# Recognition of a Bacteroidota protein-tyrosine-phosphatase by a helical minibinder

A methionine marks the site considered here on a protein-tyrosine-phosphatase from Bacteroidota. With nearby leucine and isoleucine side chains it forms a nonpolar patch, bordered by a loop rich in acidic residues. Its partner is a 67-residue minibinder with three helices. All structures and outcomes below come from computation, and none has been measured in the laboratory.

Target sequence: MKILMVCLGNICRSPMAHGLMEEKIKQHQLAWQVDSAGTSAYHQGEAPDVRARSCMKKHHVDICNQQSRPFLKKDFEEFDLIFCMDKMNFRDVLSYTKSEVDKQKVKLILHEIDDELEEEVPDPYYGGEYGFENVYQMLDKATDAIIQHYSK

Starting binder: GRASPARRRQQRREILALIIQALMYELHNVENDPAIAAMLGEEGRQAEIKRLKEMIAYFIQKYEESQ

Computed backbone of the complex, before any changes:
């Protein structure tokens, strides 16, 4: 199983989801791979935001070695599942393909918690320390749901 | 294996509560952080305050409806 986490800048939400999934893959001894990307190239090459890194460190997850990269059309060939943090990310990713097979790979990450949940992971960039903790809690629940749904 | 329907409804309510909290933190910062006020300007700050308050009200109603 190859999973891609996608947000706008690939410095806050998707690095946090990426790090959480890597830790849970290890804990559950799964032969899965996870990466992350941004729908914007603005932060390309940057490490995760210092506040995201600090939040994740409090939860014993190290994301310091990640680098922001743009989402690319070829990611549809490389990954089996693509989880978007919000509806804008979702629409942007879908705009790279006309293939129905590719489109079926793309999901809103909070939808994995409940079929009726269409809500978005808010961008914590301007929300301060507590905004990052709330995003962590959402992604922790979502990544647990992904493990439960796709692992046996 | 997905969680039970009752567990998923509880998790949905928990997610809505987290979203409301995140928006309230953002509103507090827009109202009180001089750096954000300088970045937005006074008209931008007031527009953002209005937007955040409307979003918070929407999600509170959605939370109350989720029983």
């Amino acid at each position: 199983m190859k999973i891609l986490m996608v947000c706008l800048g690939n410095i806050c939400r998707s690095p946090m989801a990426h790090g959480l999934m890597e830790e849970k893959i290890k804990q559950h001894q799964l032969a899965w791979q996870v990466d992350s990307a941004g729908t914007s190239a603005y932060h390309q090459g940057e490490a995760p935001d210092v506040r995201a890194r600090s939040c994740m460190k409090k939860h014993h997850v190290d994301i310091c070695n990640q680098q922001s990269r743009p989402f690319l059309k070829k990611d549809f060939e490389e990954f089996d599942l693509i989880f978007c943090m919000d509806k804008m990310n979702f629409r942007d990713v879908l705009s790279y393909t006309k293939s129905e097979v590719d489109k079926q790979k793309v999901k809103l990450i909070l939808h994995e918690i409940d079929d009726e949940l269409e809500e978005e992971v808010p961008d914590p960039y301007y929300g301060g320390e507590y905004g990052f903790e709330n995003v962590y809690q959402m992604l922790d629940k979502a990544t647990d749901a992904i493990i439960q749904h796709y692992s046996k | 294996g997905r969680a039970s329907p009752a567990r998923r409804r509880q998790q949905r309510r928990e997610i809505l509560a987290l979203i409301i909290q995140a928006l309230m933190y953002e509103l507090h910062n827009v109202e009180n952080d001089p750096a954000i006020a300088a970045m937005l300007g006074e008209e931008g700050r007031q527009a953002e305050i209005k937007r955040l308050k409307e979003m918070i009200a929407y999600f509170i109603q959605k939370y109350e409806e989720s029983q």

Initially, the binder's first helix lays Ile15, Leu18 and Ile19 against target Met138, while binder Arg2, Arg8, Glu14 and Lys62 form salt bridges around them. Every residue numbered above 100 belongs to the target. Each mutant is made from, and compared with, the best design so far, called the reference.

## 1. p.Arg8Gln + p.Glu64Arg

Arg8, in the first helix, forms a salt bridge with target Asp114, while Glu64, in the third, has no lasting contact with the target. The pair is predicted to be tolerated, and the starting design remains the reference. Gln8 still rests against Asp114 and Arg64 finds no partner. The lost ion pair may be worth little, as is common where water competes for charged groups.

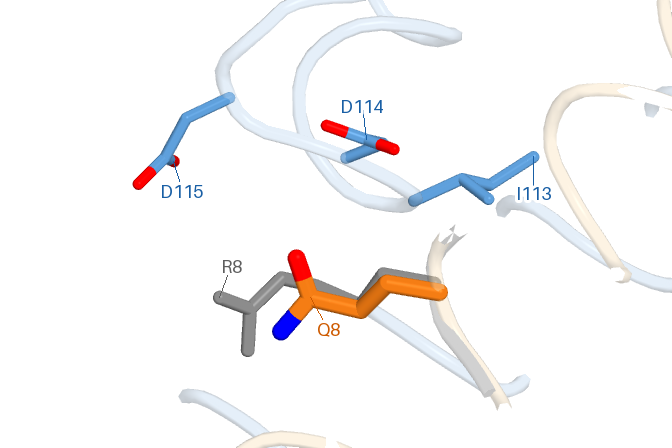
The p.Arg8Gln replacement beside target Ile113, Asp114 and Asp115, with the old side chain in gray, the new in orange and target residues in blue. Only one of the repeated predictions is pictured each time, with dashes for its possible hydrogen bonds; the text follows the consensus of the predictions, so the two can differ.

## 2. p.Ala35Glu

Ala35 lies in the second helix and does not engage the target. The prediction is essentially unchanged, so the replacement is not kept. Glu35 is equally uninvolved, which probably explains why the added charge matters so little.

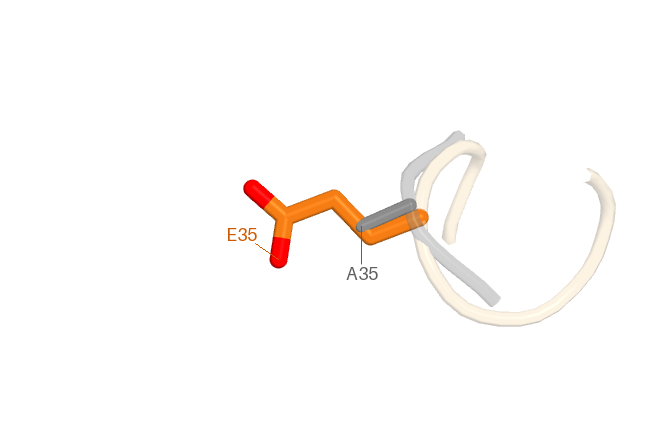
The p.Ala35Glu replacement, with no target residue near enough to draw.

## 3. p.Glu26Ser

Glu26 sits late in the first helix, without a consistent target partner. Serine brings a predicted gain, and this mutant becomes the reference. Ser26 lies against target Tyr126 and hydrogen-bonds to the backbone of Gly127, and binder Val30 now reaches Tyr126 too. A small, neutral hydroxyl side chain plausibly lets the helix approach this loop more closely than a long, charged one does.

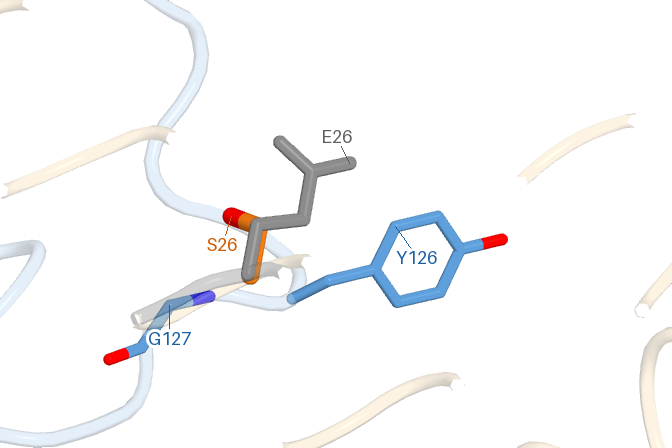
The p.Glu26Ser replacement with target Tyr126 and Gly127.

## 4. p.Tyr25His

The neighboring Tyr25 rests on target Gly127 and Tyr130. Histidine is predicted to stabilize the complex and is carried forward. Its ring keeps the same partners. Elsewhere, a backbone hydrogen bond to target Asn134 passes from binder Leu18 to Ala22, and Arg12 loses a salt bridge to Asp114. The helix may settle differently, but these contacts do not clearly explain the gain.

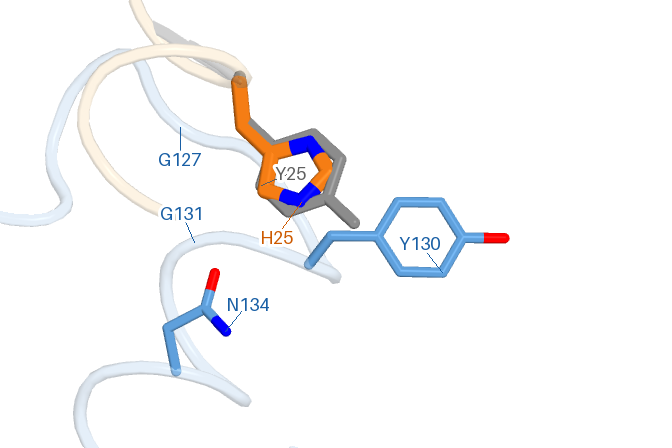
The p.Tyr25His replacement among target Gly127, Tyr130, Gly131 and Asn134.

## 5. p.Leu16Pro + p.Ile19Lys

In the middle of the first helix, Leu16 touches target Glu119, and Ile19 touches both Glu119 and Met138. The result is a large predicted loss, and the reference stands. The mutant cannot be placed reliably on the target, so its contacts are unknown. Proline may disrupt the helix, and lysine may bring a charge against the nonpolar patch; either could suffice.

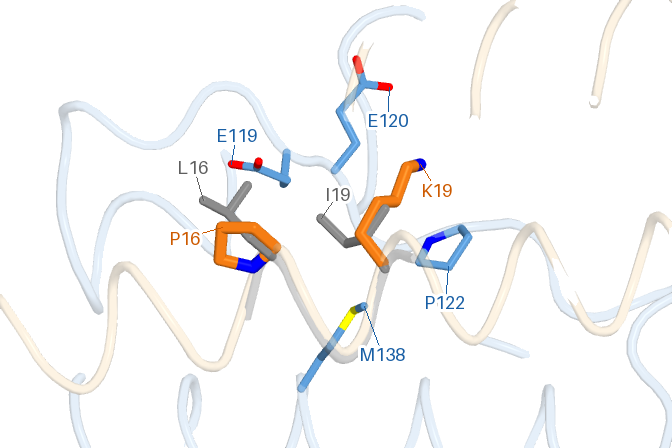
The p.Leu16Pro and p.Ile19Lys replacements with target Glu119, Glu120, Pro122 and Met138.

## 6. p.Gln11Leu + p.His25Tyr

Gln11, early in the first helix, contacts target Ile113, while His25 lies on Gly127 and Tyr130. Together the replacements are predicted to be neutral, and the reference is unchanged. Leu11 reaches Lys141 as well as Ile113, Tyr25 keeps the ring contacts, and the backbone hydrogen bond to Asn134 returns to Leu18. Since tyrosine was earlier less favorable than histidine, a benefit from leucine may be offsetting its return.

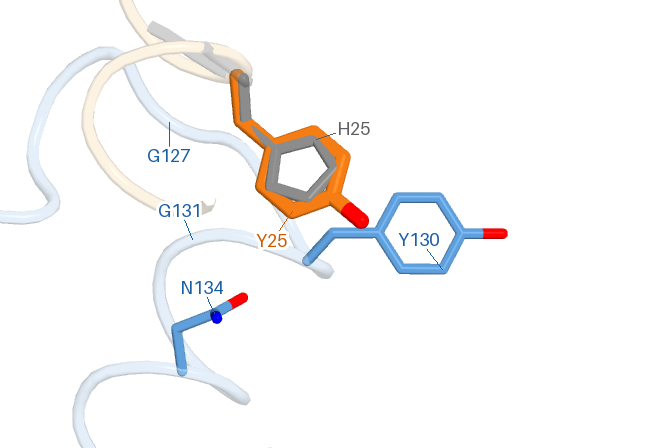
The p.His25Tyr replacement among target Gly127, Tyr130, Gly131 and Asn134.

## 7. p.Ser26Glu

In the reference, Ser26 sits against target Tyr126. Restoring glutamate is predicted to destabilize the complex severely, so serine stays. Glu26 still touches Tyr126, and binder Met39 gains a contact with it, but Val30 loses that ring and His25 loses Gly127. The bond to Asn134 again moves from Ala22 to Leu18. The larger, charged side chain appears to disturb the fit of its neighbors against the loop.

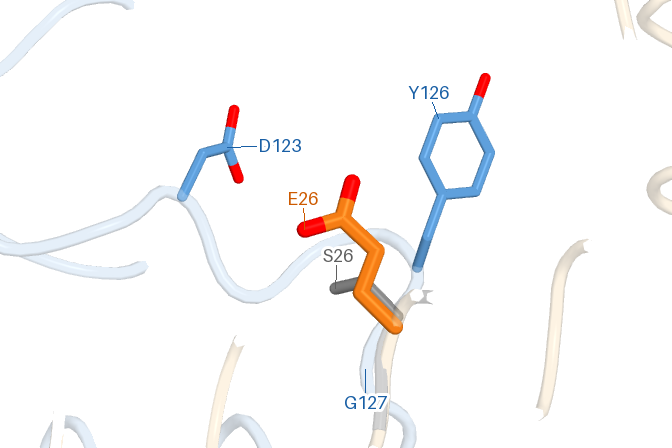
The p.Ser26Glu replacement near target Asp123, Tyr126 and Gly127.

## 8. p.Gln11Leu + p.Met39Glu

Gln11 touches target Ile113, and Met39, in the second helix, leans on Tyr125. This combination is predicted to be advantageous, and both replacements enter the reference. Leu11 spans Ile113 and Lys141, whose long aliphatic stem can accommodate a nonpolar neighbor. Glu39 exchanges the Tyr125 contact for a hydrogen bond to Tyr126. Both changes are chemically reasonable, but neither is tested alone.

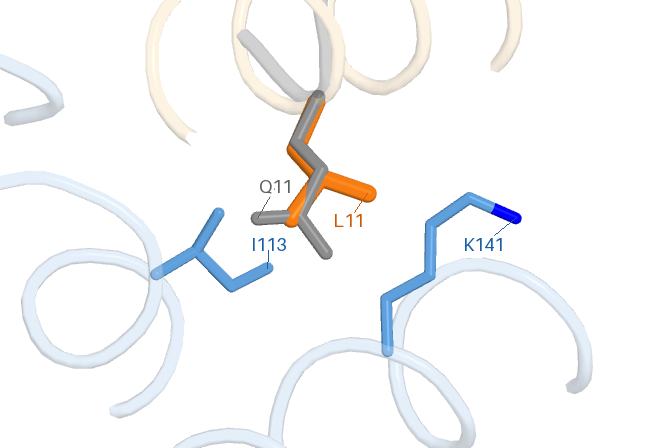
The p.Gln11Leu replacement with target Ile113 and Lys141.

## 9. p.Arg2Tyr

Arg2, in the binder's N-terminal loop, hydrogen-bonds to the backbone of target Glu112, pairs with Asp115 and touches His149. Tyrosine is predicted to be tolerated without advantage, and arginine is retained. Tyr2 bonds to the His111 backbone and lies along Glu112 through Asp115 and against His149. Binder Gly1 gains a hydrogen bond to His149, and Arg8 a salt bridge to Asp115. The new interactions seem merely to compensate for the old.

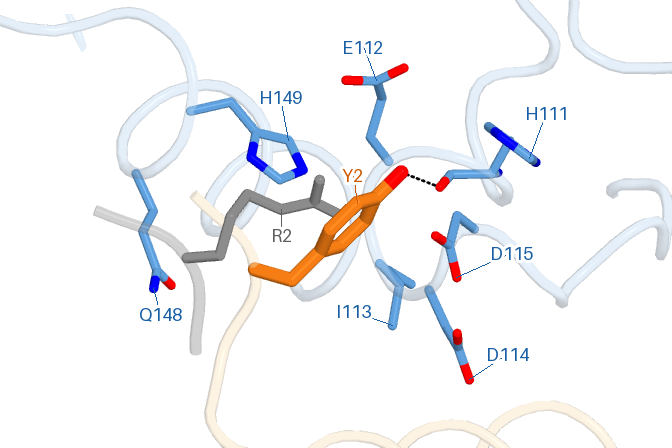
The p.Arg2Tyr replacement beside target His111 through Asp115, Gln148 and His149.

## 10. p.Leu16Tyr + p.Met24Gly

Leu16 contacts target Glu119, whereas Met24, in the same helix, has no regular partner on the target. A predicted gain makes this mutant the reference. Tyr16 covers Leu117 as well as Glu119, and Gly24 remains outside the interface. Binder Arg12 picks up Glu116, while Ile19 and Lys62 lose contact with Glu119, at the cost of a salt bridge. Broader coverage of the loop by the ring is a plausible cause, although a contribution from glycine cannot be excluded.

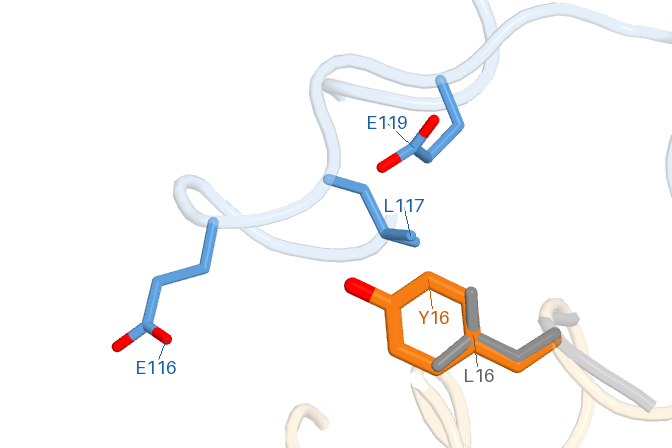
The p.Leu16Tyr replacement with target Glu116, Leu117 and Glu119.

## 11. p.Ile15Leu

Ile15 nestles among target Leu110, Ile113, Leu117 and Met138. Its isomer is predicted to be highly damaging and is not adopted. Leu15 touches the same residues, but nearby the Arg8 salt bridge to Asp114 disappears, as do the contacts of Leu11 with Lys141 and Arg12 with Glu116. Moving the side-chain branch outward by one carbon probably alters how the helix seats, suggesting that this patch selects for shape as well as hydrophobicity.

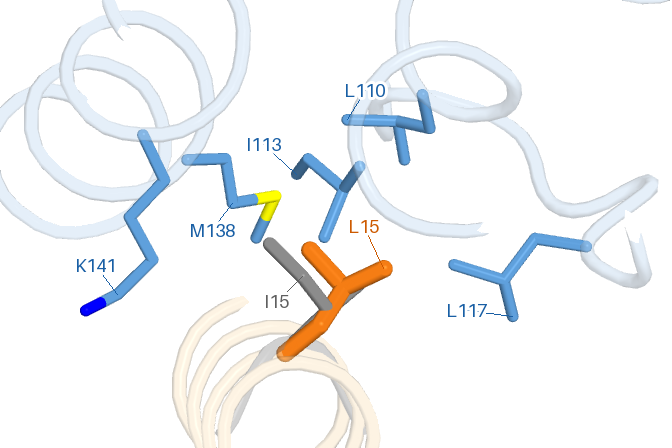
The p.Ile15Leu replacement among target Leu110, Ile113, Leu117, Met138 and Lys141.

## 12. p.Ser26Glu + p.Glu31Gln

Ser26 touches target Tyr126 and hydrogen-bonds to the Gly127 backbone; Glu31, farther along the first helix, makes no persistent contact. The pair gives a predicted loss and is set aside. Glu26 keeps Tyr126 but lacks the hydrogen bond, and Gln31 stays unengaged. Once more His25 loses Gly127, Val30 loses Tyr126 and Ala22 loses its bond to Asn134. The recurring pattern implicates Glu26, even with a nearby negative charge removed.

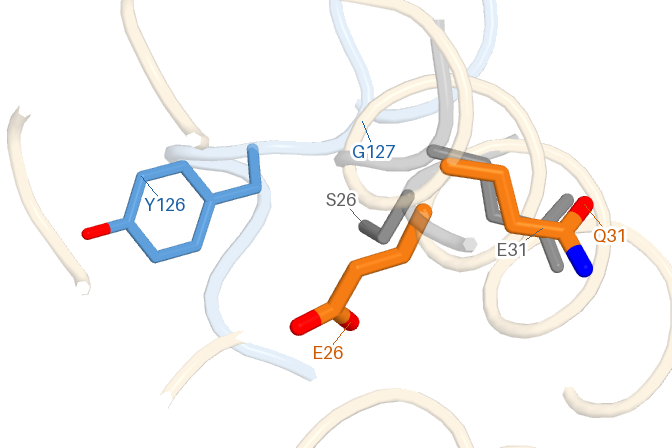
The p.Ser26Glu and p.Glu31Gln replacements with target Tyr126 and Gly127.

## 13. p.His25Trp + p.Phe59Ile

His25 rests on target Gly127 and Tyr130, and Phe59, in the third helix, on Glu119. The two replacements are predicted to stabilize the complex, and both are carried forward. Each new side chain keeps its predecessor's partners, while binder Ile19 regains Glu119 and Leu23 meets Pro122. A subtle repacking may be responsible, though it cannot be assigned to either replacement. Ring size alone is a poor explanation, since histidine outperforms the larger tyrosine at position 25.

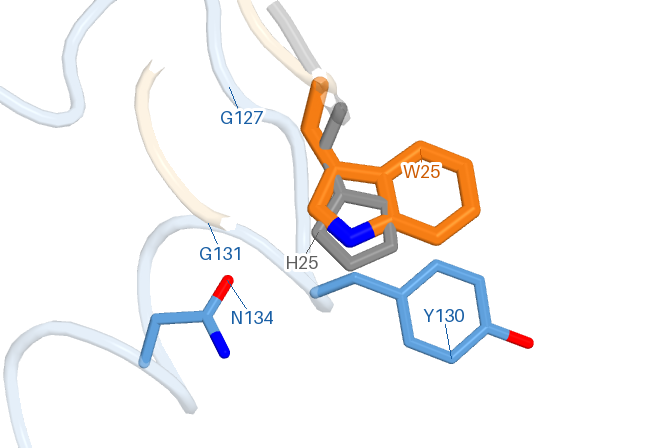
The p.His25Trp replacement among target Gly127, Tyr130, Gly131 and Asn134.

## 14. p.Gly1Leu + p.Leu18Ser

The terminal Gly1 shares a main-chain hydrogen bond with target His149, and Leu18 lies across Asn134, Gln137 and Met138. This mutant is predicted to destabilize the complex, leaving the reference in place. Leu1 bonds to the Gln148 main chain instead, and Ser18 retains only Met138. Reduced coverage of the target helix by the small, polar serine is the likelier cause, though the terminal change may contribute.

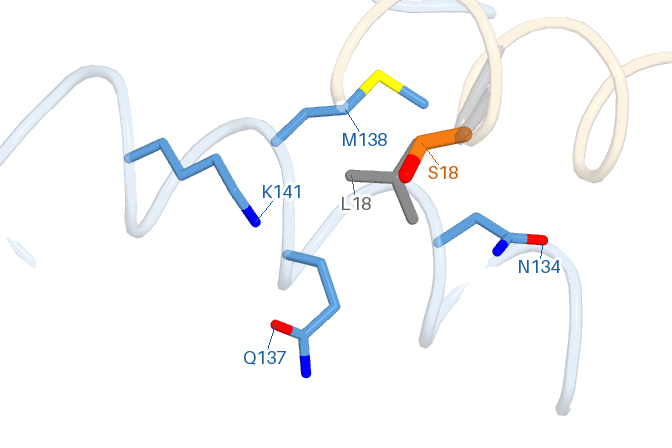
The p.Leu18Ser replacement facing target Asn134, Gln137, Met138 and Lys141.

## 15. p.Ala3Asp + p.Ile19Tyr

Ala3, in the N-terminal loop, only grazes target Gln148, while Ile19 fits against Glu119, Pro122 and Met138. The predicted loss is large, and neither replacement is kept. Asp3 remains marginal and Tyr19 keeps the same partners, but binder Ala22 and Leu23 lose Pro122, and Gly1 loses its bond to His149. The bulky ring may wedge the helix away from the loop, although aspartate near an acidic surface could add to the cost.

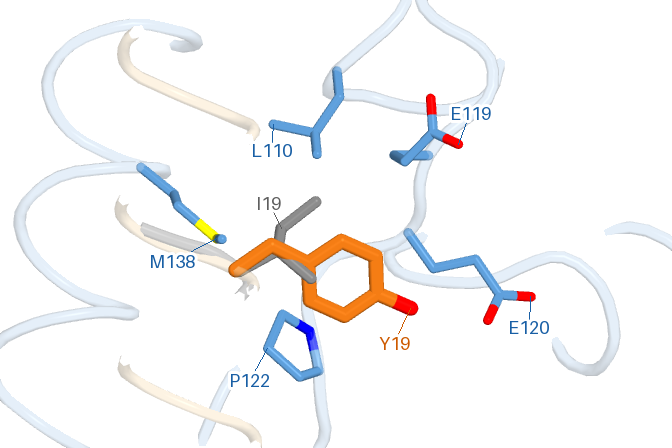
The p.Ile19Tyr replacement with target Leu110, Glu119, Glu120, Pro122 and Met138.

## 16. p.Tyr16Glu + p.Ala22Thr

Tyr16 covers target Leu117 and Glu119. Ala22 touches Pro122 and Asn134, bonding to the latter through its backbone. The pair is predicted to be severely damaging, and the reference is retained. Glu16 gives up the ring's packing and places its negative charge near Glu119. Thr22 touches Pro122 and Gly131 and hydrogen-bonds to Asn134. Binder Lys62 regains its salt bridge to Glu119, but Glu14 loses its bridge to Lys141 and Gly1 its bond to His149. Charge repulsion is a likely factor, perhaps compounded by crowding at position 22.

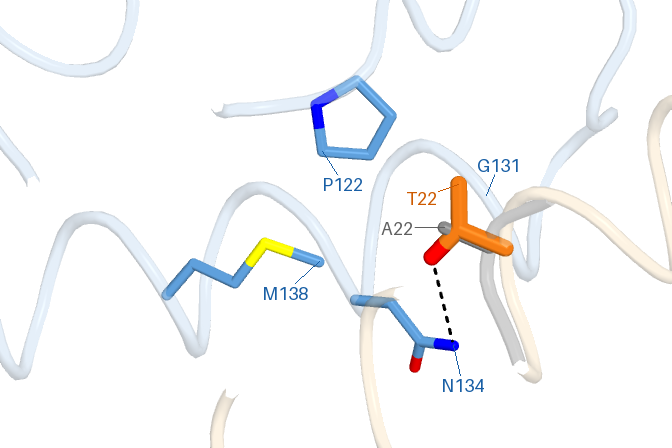
The p.Ala22Thr replacement among target Pro122, Gly131, Asn134 and Met138.

## The resulting design

The best design is mutant 13, which represents a large predicted gain over the start. Relative to the starting binder, it carries p.Gln11Leu + p.Leu16Tyr + p.Met24Gly + p.Tyr25Trp + p.Glu26Ser + p.Met39Glu + p.Phe59Ile.

Final binder: GRASPARRRQLRREIYALIIQALGWSLHNVENDPAIAAELGEEGRQAEIKRLKEMIAYIIQKYEESQ

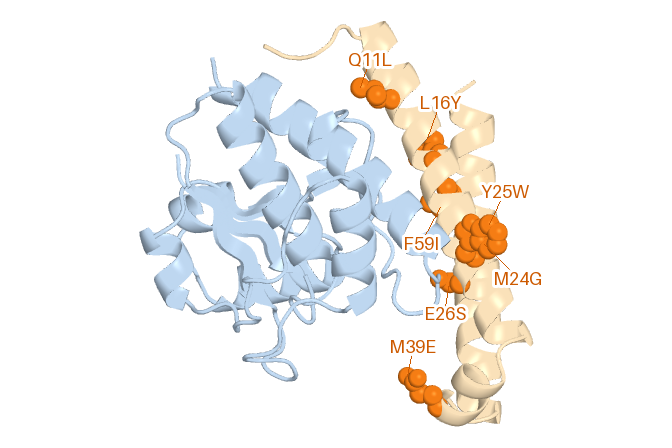
The whole final complex, with the target in pale blue, the binder in pale orange and side chains that differ from the start as orange spheres.

## What the target asks of a binder

The predictions favor a helix that presents a closely fitted aliphatic face to target Met138 and its neighbors, with isoleucine at binder positions 15 and 19, leucine at 18 and a small alanine at 22. Farther along, they favor serine at 26, against target Tyr126 and Gly127, and histidine or tryptophan at 25, against Tyr130. Leucine at 11, tyrosine at 16 and a hydrogen-bonding glutamate at 39 extend the modelled interface. The preferences for Ile15, His25 and Ser26 rest on single replacements, whereas the others are inferred from pairs. The peripheral salt bridges of Arg2 and Arg8 appear replaceable.

The predictions most clearly disfavor leucine at 15 and glutamate at 26. On the evidence of paired replacements, they also argue against proline or an acid at 16, a small polar residue at 18, a charged or bulky one at 19 and possibly threonine at 22.